The binder covers a mixed surface on a HicB-like antitoxin domain from Secundilactobacillus: several strands, a proline-rich loop and the short helix that follows it. The binder is an antibody Fv, numbered sequentially along each chain.

Target sequence: MQRVVYPAIFDPTAVINHIQVTVPDVPSVKVLGTNNADAVSKASDAIGKALAKTTEVPVPSAPFELTVEAGQSINFIVLDLDEYRESAN

Starting design: VH: EVQLQQSGAELARPGASVKLSCKASGYTSTKQFMQWVKQRPGQGLEWIGAIKPSTGLTRYIQNFKGKATLTADKSSSTAYMQLSSLASEDSAVYYCARFDPDYFAMAMVYWGQGTSVTVSS VL: DIVMTQSPASLSMAIGEKVTIRCITSTDVQGILNWYQQKPGEPPKLLISEFGERAPGVPSRFSSSGYGTDFVFTIENMLSEDVADYYCLQHGSVPLTFGGGTKLEIK

This is the structural model for those sequences.
Amino acid sequence: MQRVVYPAIFDPTAVINHIQVTVPDVPSVKVLGTNNADAVSKASDAIGKALAKTTEVPVPSAPFELTVEAGQSINFIVLDLDEYRESAN
Amino acid sequence: EVQLQQSGAELARPGASVKLSCKASGYTSTKQFMQWVKQRPGQGLEWIGAIKPSTGLTRYIQNFKGKATLTADKSSSTAYMQLSSLASEDSAVYYCARFDPDYFAMAMVYWGQGTSVTVSS
Amino acid sequence: DIVMTQSPASLSMAIGEKVTIRCITSTDVQGILNWYQQKPGEPPKLLISEFGERAPGVPSRFSSSGYGTDFVFTIENMLSEDVADYYCLQHGSVPLTFGGGTKLEIK
């Protein structure tokens, strides 16, 4: 089990009726969720898929390294990267 | 192994300034934040702020804006905290602390030994 | 700023007893809450990192549970060496904030 944790910026103001999620340490990840749970699930899946083929993963940023605009929040996405590497077989 | 060595105890008069140092040695990186924590005698821990030595980026808790100034010299792996306009409530032990980039970025794994600052009239 | 309410402020326990310390945050910090131990004259020592992960070398009698706003730190089978002050710290939001601390003593 390889547990990874990344901060993600949740923006409910970017797209009407959606929560936009970006992950500064994994810039290719940008997803839209219809609620918090959906946004977390989609972000986790996108991170897992983006990192599945890598042996070294990005070091997560600390919260104070991030610039968060009014209305945005930071949520921490935890996932088991091995689940994505196993399905990639 | 990372070690954080802090400067020695300071005695100061009210209204003066002191500059504390924290030198990192061993396996370290200037891309990691150095954090500072205050502890008054018999009291709890209070986060002051952090500095990223590679960029000079700083973050402060509101109470310490104007009181503490964080700087760093990446060539010597040393972070500094200047405390200005000293008053009795500034008498405390001050710690520097750092994340471990190979372990957790969200926990202070390495701590200095602390520097005592005493403000007396 | 996130207000941290740590309880109890002091606790006396006999060797072998279970120690329970609680930390309540004013807003959701998810799993980004740490626990530190501090003995007199020493700097704090990390025991539990984010999501309840035990730091390397920390005995299994130390654990933490919780998510969001309500966290519990536990010492199973207290030993004399566990006499110390204990602090929770949230790192889910800047500025970082510590709980008020718990002084743990032997009964």

All structures and outcomes here come from computer prediction, and none has been confirmed by experiment. Each round is built on, and compared with, the current lead, initially the starting design.

## Round 1

What does light-chain Glu53→Thr do in CDR-L2? The starting design has no reliable placement on the target, so the glutamate has no known partner.

Removing this charge gives a predicted loss. The placement stays uncertain, and contacts cannot explain the result.

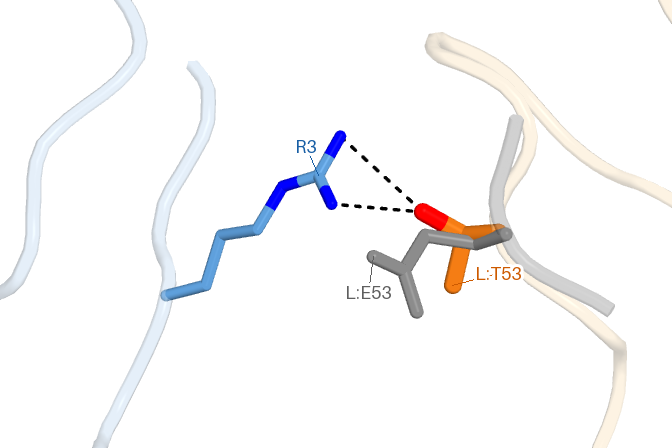
Light-chain Glu53→Thr near target Arg3, with the old side chain gray, the new one orange and the target blue. These views use one predicted model apiece and draw its polar contacts as dashes; the text goes by what most predictions agree on, which may be fewer bonds.

## Round 2

How does light-chain Gln30→Asn/Val94→Leu fare? These CDR-L1 and CDR-L3 residues have no established contacts.

The shorter amide and longer hydrophobic side chain come out behind in the prediction. The complex remains unsettled, and neither replacement can be singled out.

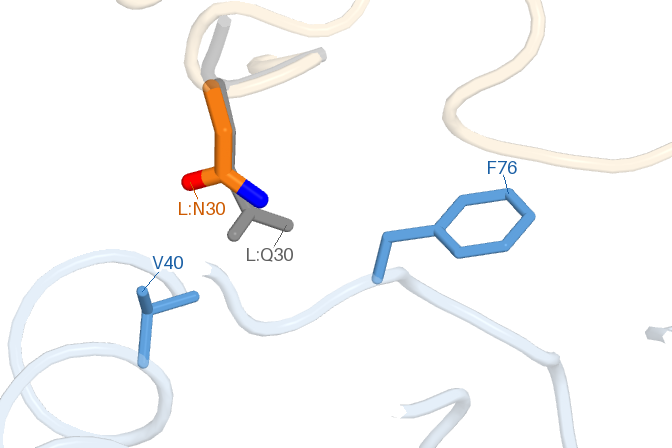
Light-chain Gln30→Asn with target Val40 and Phe76, the old binder superimposed on the new pose.

## Round 3

Does light-chain His91→Thr matter? The CDR-L3 histidine's partners are unknown.

Trading its ring for a small polar group is predicted to be tolerated, with little change. No trustworthy interface emerges, and the starting design stays.

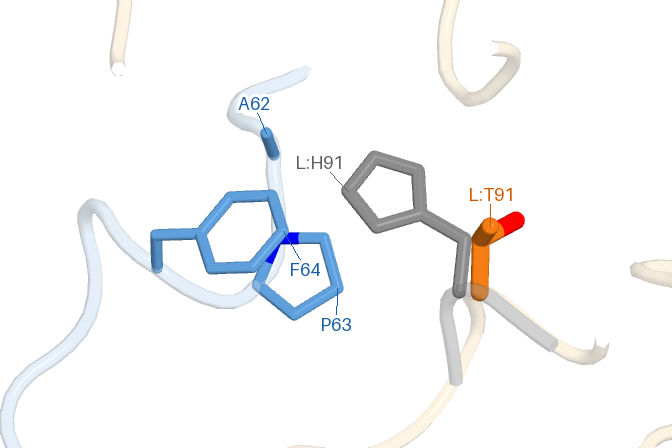
Light-chain His91→Thr with target Ala62, Pro63 and Phe64.

## Round 4

What happens with light-chain Gln30→Leu, at a glutamine still without assignable contacts?

Predicted affinity decreases. Leucine cannot make the amide's hydrogen bonds, but without a dependable pose that explanation is only a guess.

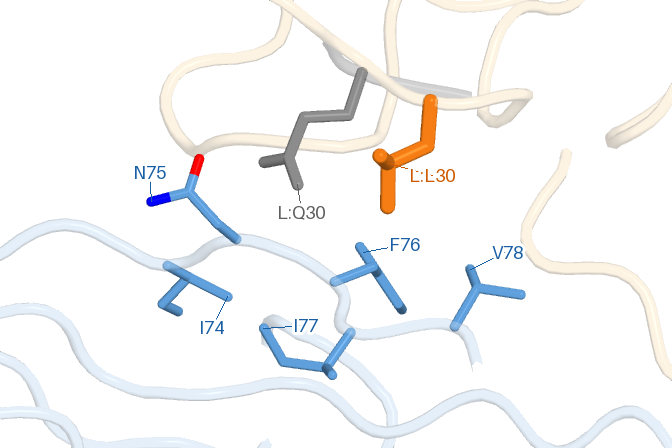
Light-chain Gln30→Leu beside target Ile74 through Val78.

## Round 5

What comes of light-chain Gly92→Asp/Leu96→Val? Neither CDR-L3 residue has a known partner.

Adding a charge and trimming the leucine is predicted to weaken binding. The docking is still too uncertain to show why.

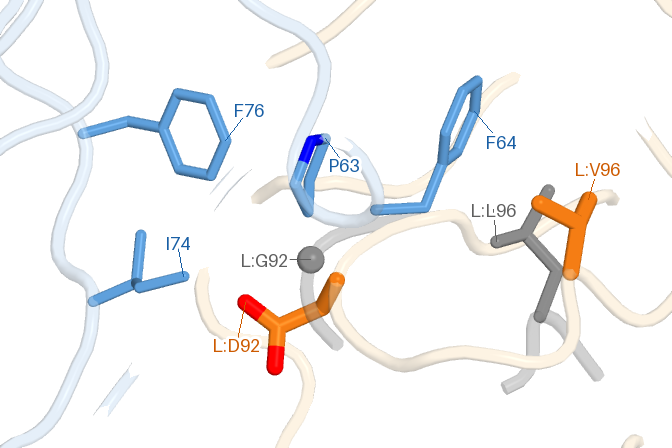
Light-chain Gly92→Asp/Leu96→Val with target Pro63, Phe64, Ile74 and Phe76.

## Round 6

How about more bulk, through light-chain Gln30→Tyr/Gly92→Leu? Both original residues lack defined contacts.

This is a predicted loss, again with no settled interface to account for it. The starting design remains the current lead.

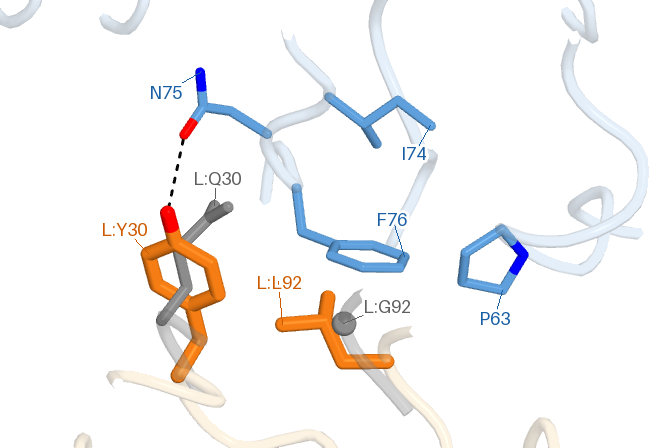
Light-chain Gln30→Tyr/Gly92→Leu with target Pro63, Ile74, Asn75 and Phe76.

## Round 7

What follows from heavy-chain Gln32→Leu/Asp102→Arg/Phe104→Ser with light-chain Val94→Thr? The old residues, in CDR-H1, CDR-H3 and CDR-L3, have no assignable partners.

The combination is a predicted gain and becomes the current lead. A credible pose appears, with heavy-chain Leu32 against the target's loop residue Val59 and light-chain Thr94 against its helix residue Phe64. Heavy-chain Arg102 and Ser104 make no consistent contact. Covering those hydrophobic residues may help, but no replacement earns individual credit.

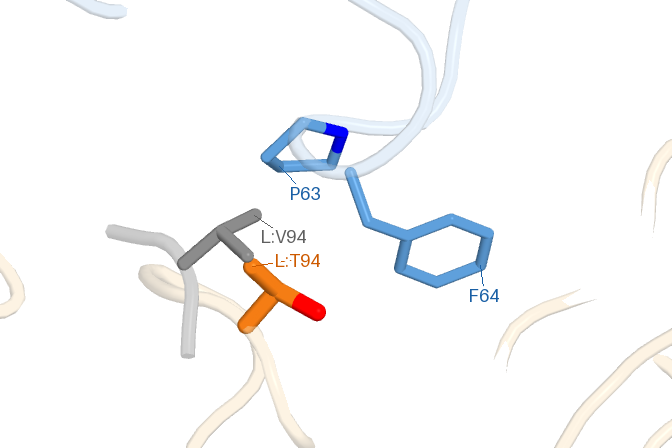
Light-chain Val94→Thr with target Pro63 and Phe64.

## Round 8

What is the effect of heavy-chain Leu32→Ile with light-chain Thr94→Val? The leucine rests on target Val59, the threonine on target Phe64.

Predicted affinity hardly moves, and the current lead stays. Isoleucine has no stable contact, while valine still meets Phe64, suggesting that this contact does not need threonine's hydroxyl.

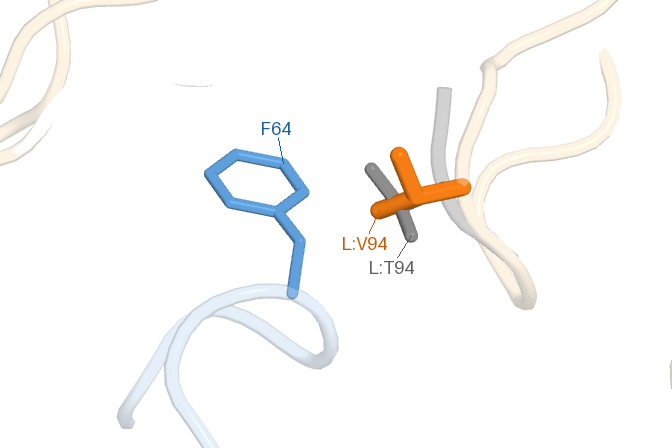
Light-chain Thr94→Val beside target Phe64.

## Round 9

How does the interface respond to heavy-chain Phe33→Trp/Lys52→Arg? The CDR-H1 phenylalanine lies against target Ala62, Phe64 and Glu65, and the CDR-H2 lysine forms a salt bridge with Glu65.

The pair is predicted to be damaging, and the pose becomes unreliable. Larger side chains may crowd the helix, though either could be responsible.

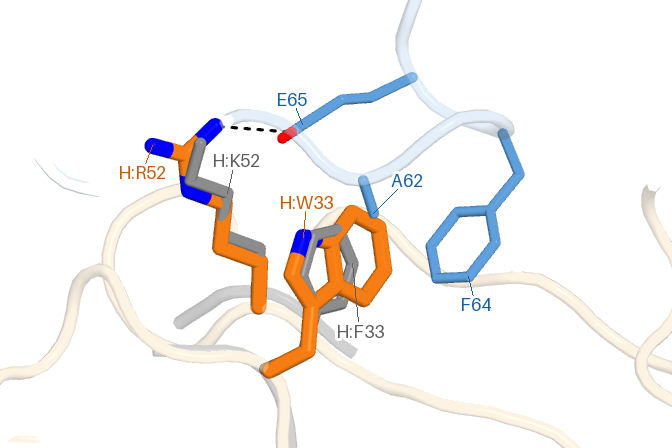
Heavy-chain Phe33→Trp/Lys52→Arg with target Ala62, Phe64 and Glu65.

## Round 10

What does heavy-chain Leu32→Ile do alone, at the contact with target Val59?

It comes out about level in the prediction and is not adopted. Isoleucine only grazes Val59, so close packing from this position seems dispensable here. Alongside round 8, this also suggests that valine and threonine serve similarly at light-chain 94.

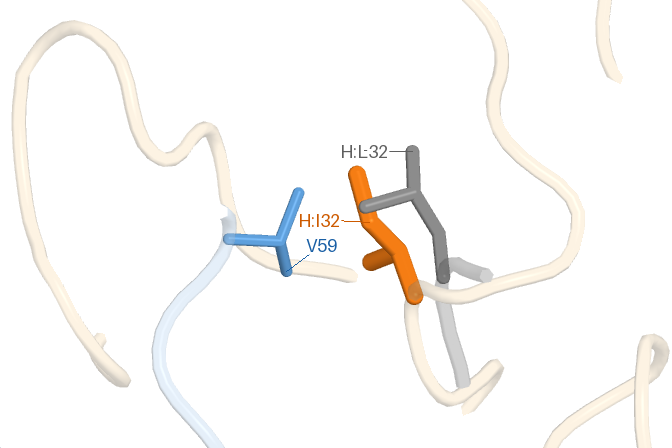
Heavy-chain Leu32→Ile beside target Val59.

## Round 11

What happens when heavy-chain Phe33→Leu removes the ring touching target Ala62, Phe64 and Glu65?

The replacement is predicted to be advantageous and joins the current lead. Leucine keeps only Phe64, but heavy-chain Lys52, Leu57 and Ala105 gain packing on target Glu65, Phe64 and Val5, respectively. Heavy-chain Arg59 loses its hydrogen bond to the Phe64 backbone, while light-chain Gln30 leaves target Phe76 and Leu96 leaves Phe64. The smaller side chain may let the surrounding loops settle more favorably.

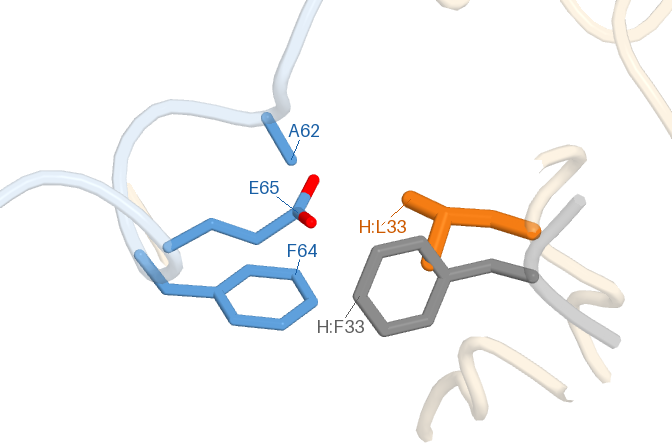
Heavy-chain Phe33→Leu with target Ala62, Phe64 and Glu65.

## Round 12

What does light-chain Gly52→Asn/Glu53→Asp change? The glycine has no regular partner, while the glutamate packs against target Arg3 and forms a salt bridge with it.

Predicted affinity increases sharply, and both replacements are carried forward. Aspartate keeps the salt bridge, and asparagine makes no lasting contact. Heavy-chain Arg102 gains a backbone hydrogen bond to Arg3, and Ser104 reaches target Val5 and Phe76 as Ala105 leaves Val5. The shorter acid may draw the strands closer, although asparagine could also reshape CDR-L2.

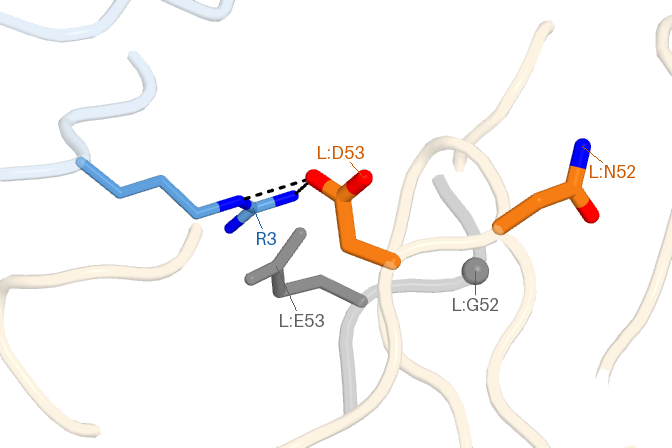
Light-chain Gly52→Asn/Glu53→Asp with target Arg3.

## Round 13

How does heavy-chain Leu33→Phe fare in this setting, where leucine touches target Phe64?

It comes out far behind in the prediction. The ring regains target Ala62 and Glu65, and the Phe64 contacts of heavy-chain Arg59 and light-chain Leu96 return. However, heavy-chain Leu32, Leu57 and Phe99 lose target Val59, Phe64 and Pro60, respectively. With these neighbors, the ring appears to disturb the fit along the target's loop.

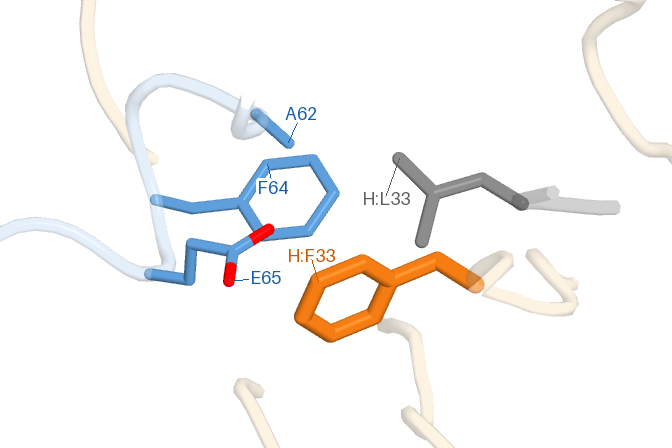
Heavy-chain Leu33→Phe with target Ala62, Phe64 and Glu65.

## Round 14

What results from heavy-chain Phe99→Glu/Ser104→Phe in CDR-H3? Phe99 covers target Val59 and Pro60, and Ser104 meets target Val5 and Phe76.

The predicted loss is large. Glutamate merely brushes Val59, which heavy-chain Pro101 now touches, and the new ring spreads over target Val5, Tyr6, Pro7, Pro60, Pro63 and Phe76. Heavy-chain Arg102 loses its bond to target Arg3, and light-chain Gln30 lets go of target Asn75. The ring may wedge the strands away, or the acid may suit the nonpolar loop poorly.

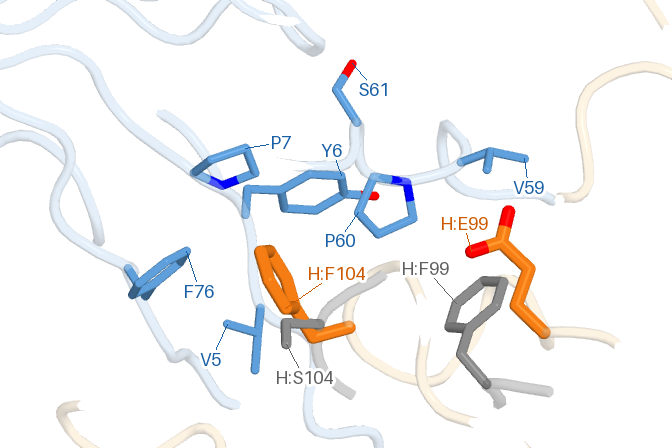
Heavy-chain Phe99→Glu/Ser104→Phe with target Val5 through Pro7, Val59 through Ser61, and Phe76.

## Round 15

What about heavy-chain Tyr27→Thr/Tyr103→Arg with light-chain Ile32→Tyr/Asp53→Gly? Tyr27 has no persistent contact, Tyr103 leans on target Arg3, Ile32 on target Phe76, and Asp53 pairs with Arg3.

The set is predicted to weaken binding severely, and no dependable pose remains. Removing an acid and adding a positive charge near Arg3 is a plausible cause, as is crowding at Phe76.

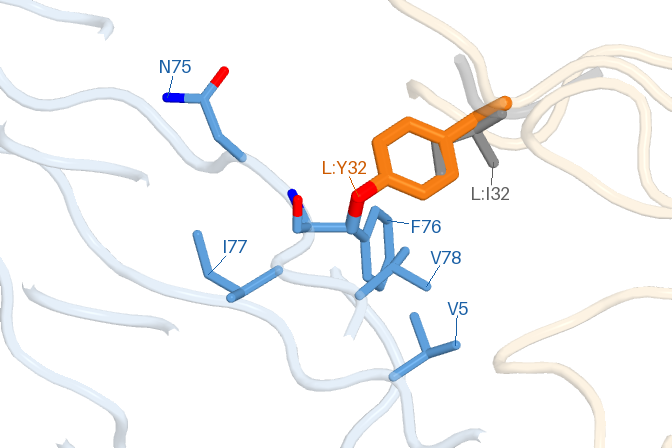
Light-chain Ile32→Tyr with target Val5 and Asn75 through Val78.

## Round 16

What does heavy-chain Leu33→Phe/Phe99→Ser do? The leucine touches target Phe64, and the phenylalanine target Val59 and Pro60.

The pair comes out ahead in the prediction and becomes the current lead. Phe33 spans target Ala62, Phe64 and Glu65, while Ser99 makes no steady contact. Heavy-chain Pro101 and Arg102 gain target Val59 and Gln2, and light-chain Glu50 gains target Val5. Heavy-chain Ala105 leaves target Pro60, and the hydrogen bonds from heavy-chain Arg102 to target Arg3 and light-chain Gln30 to target Asn75 disappear.

Only Ser99 separates this design from round 13, so it may make room for the ring at 33. Serine is untested alongside Leu33.

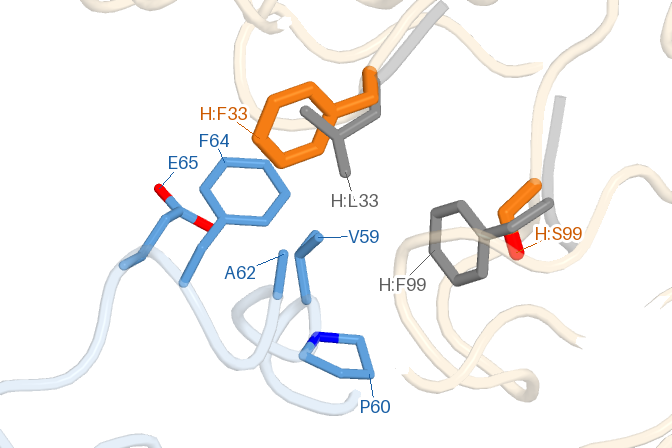
Heavy-chain Leu33→Phe/Phe99→Ser with target Val59, Pro60, Ala62, Phe64 and Glu65.

## What the target asks of a binder

The round 16 design is the best overall, with a confidently modelled interface and a large predicted gain over the start. It carries heavy-chain Gln32→Leu/Phe99→Ser/Asp102→Arg/Phe104→Ser and light-chain Gly52→Asn/Glu53→Asp/Val94→Thr.

Final design: VH: EVQLQQSGAELARPGASVKLSCKASGYTSTKLFMQWVKQRPGQGLEWIGAIKPSTGLTRYIQNFKGKATLTADKSSSTAYMQLSSLASEDSAVYYCARSDPRYSAMAMVYWGQGTSVTVSS VL: DIVMTQSPASLSMAIGEKVTIRCITSTDVQGILNWYQQKPGEPPKLLISEFNDRAPGVPSRFSSSGYGTDFVFTIENMLSEDVADYYCLQHGSTPLTFGGGTKLEIK

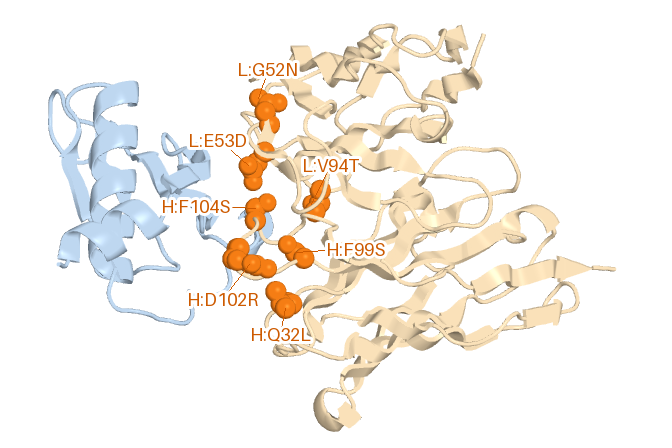
The final complex, with the target pale blue, the binder pale orange and side chains that differ from the start as orange spheres.

At the target's helix, the predictions favor nonpolar packing around Phe64, from heavy-chain Phe33, Leu57 and Met106 and light-chain Thr94, with heavy-chain Lys52 balancing target Glu65. Heavy-chain 33 and 99 are best chosen together: phenylalanine with serine, or else leucine with phenylalanine. Target Val59 takes packing from heavy-chain Lys31, Leu32 and Pro101.

On the strands, they favor an acid at light-chain 53 facing target Arg3, best as aspartate beside Asn52. Light-chain Ile32 and Phe51 and the small heavy-chain Ser104 cover target Phe76, and light-chain Gln30 supplies an amide for the backbone of target Ile74 and Phe76.

The predictions argue against removing that acid or amide, enlarging heavy-chain 33 and 52 together, combining heavy-chain Glu99 with Phe104, and placing phenylalanine at both heavy-chain 33 and 99.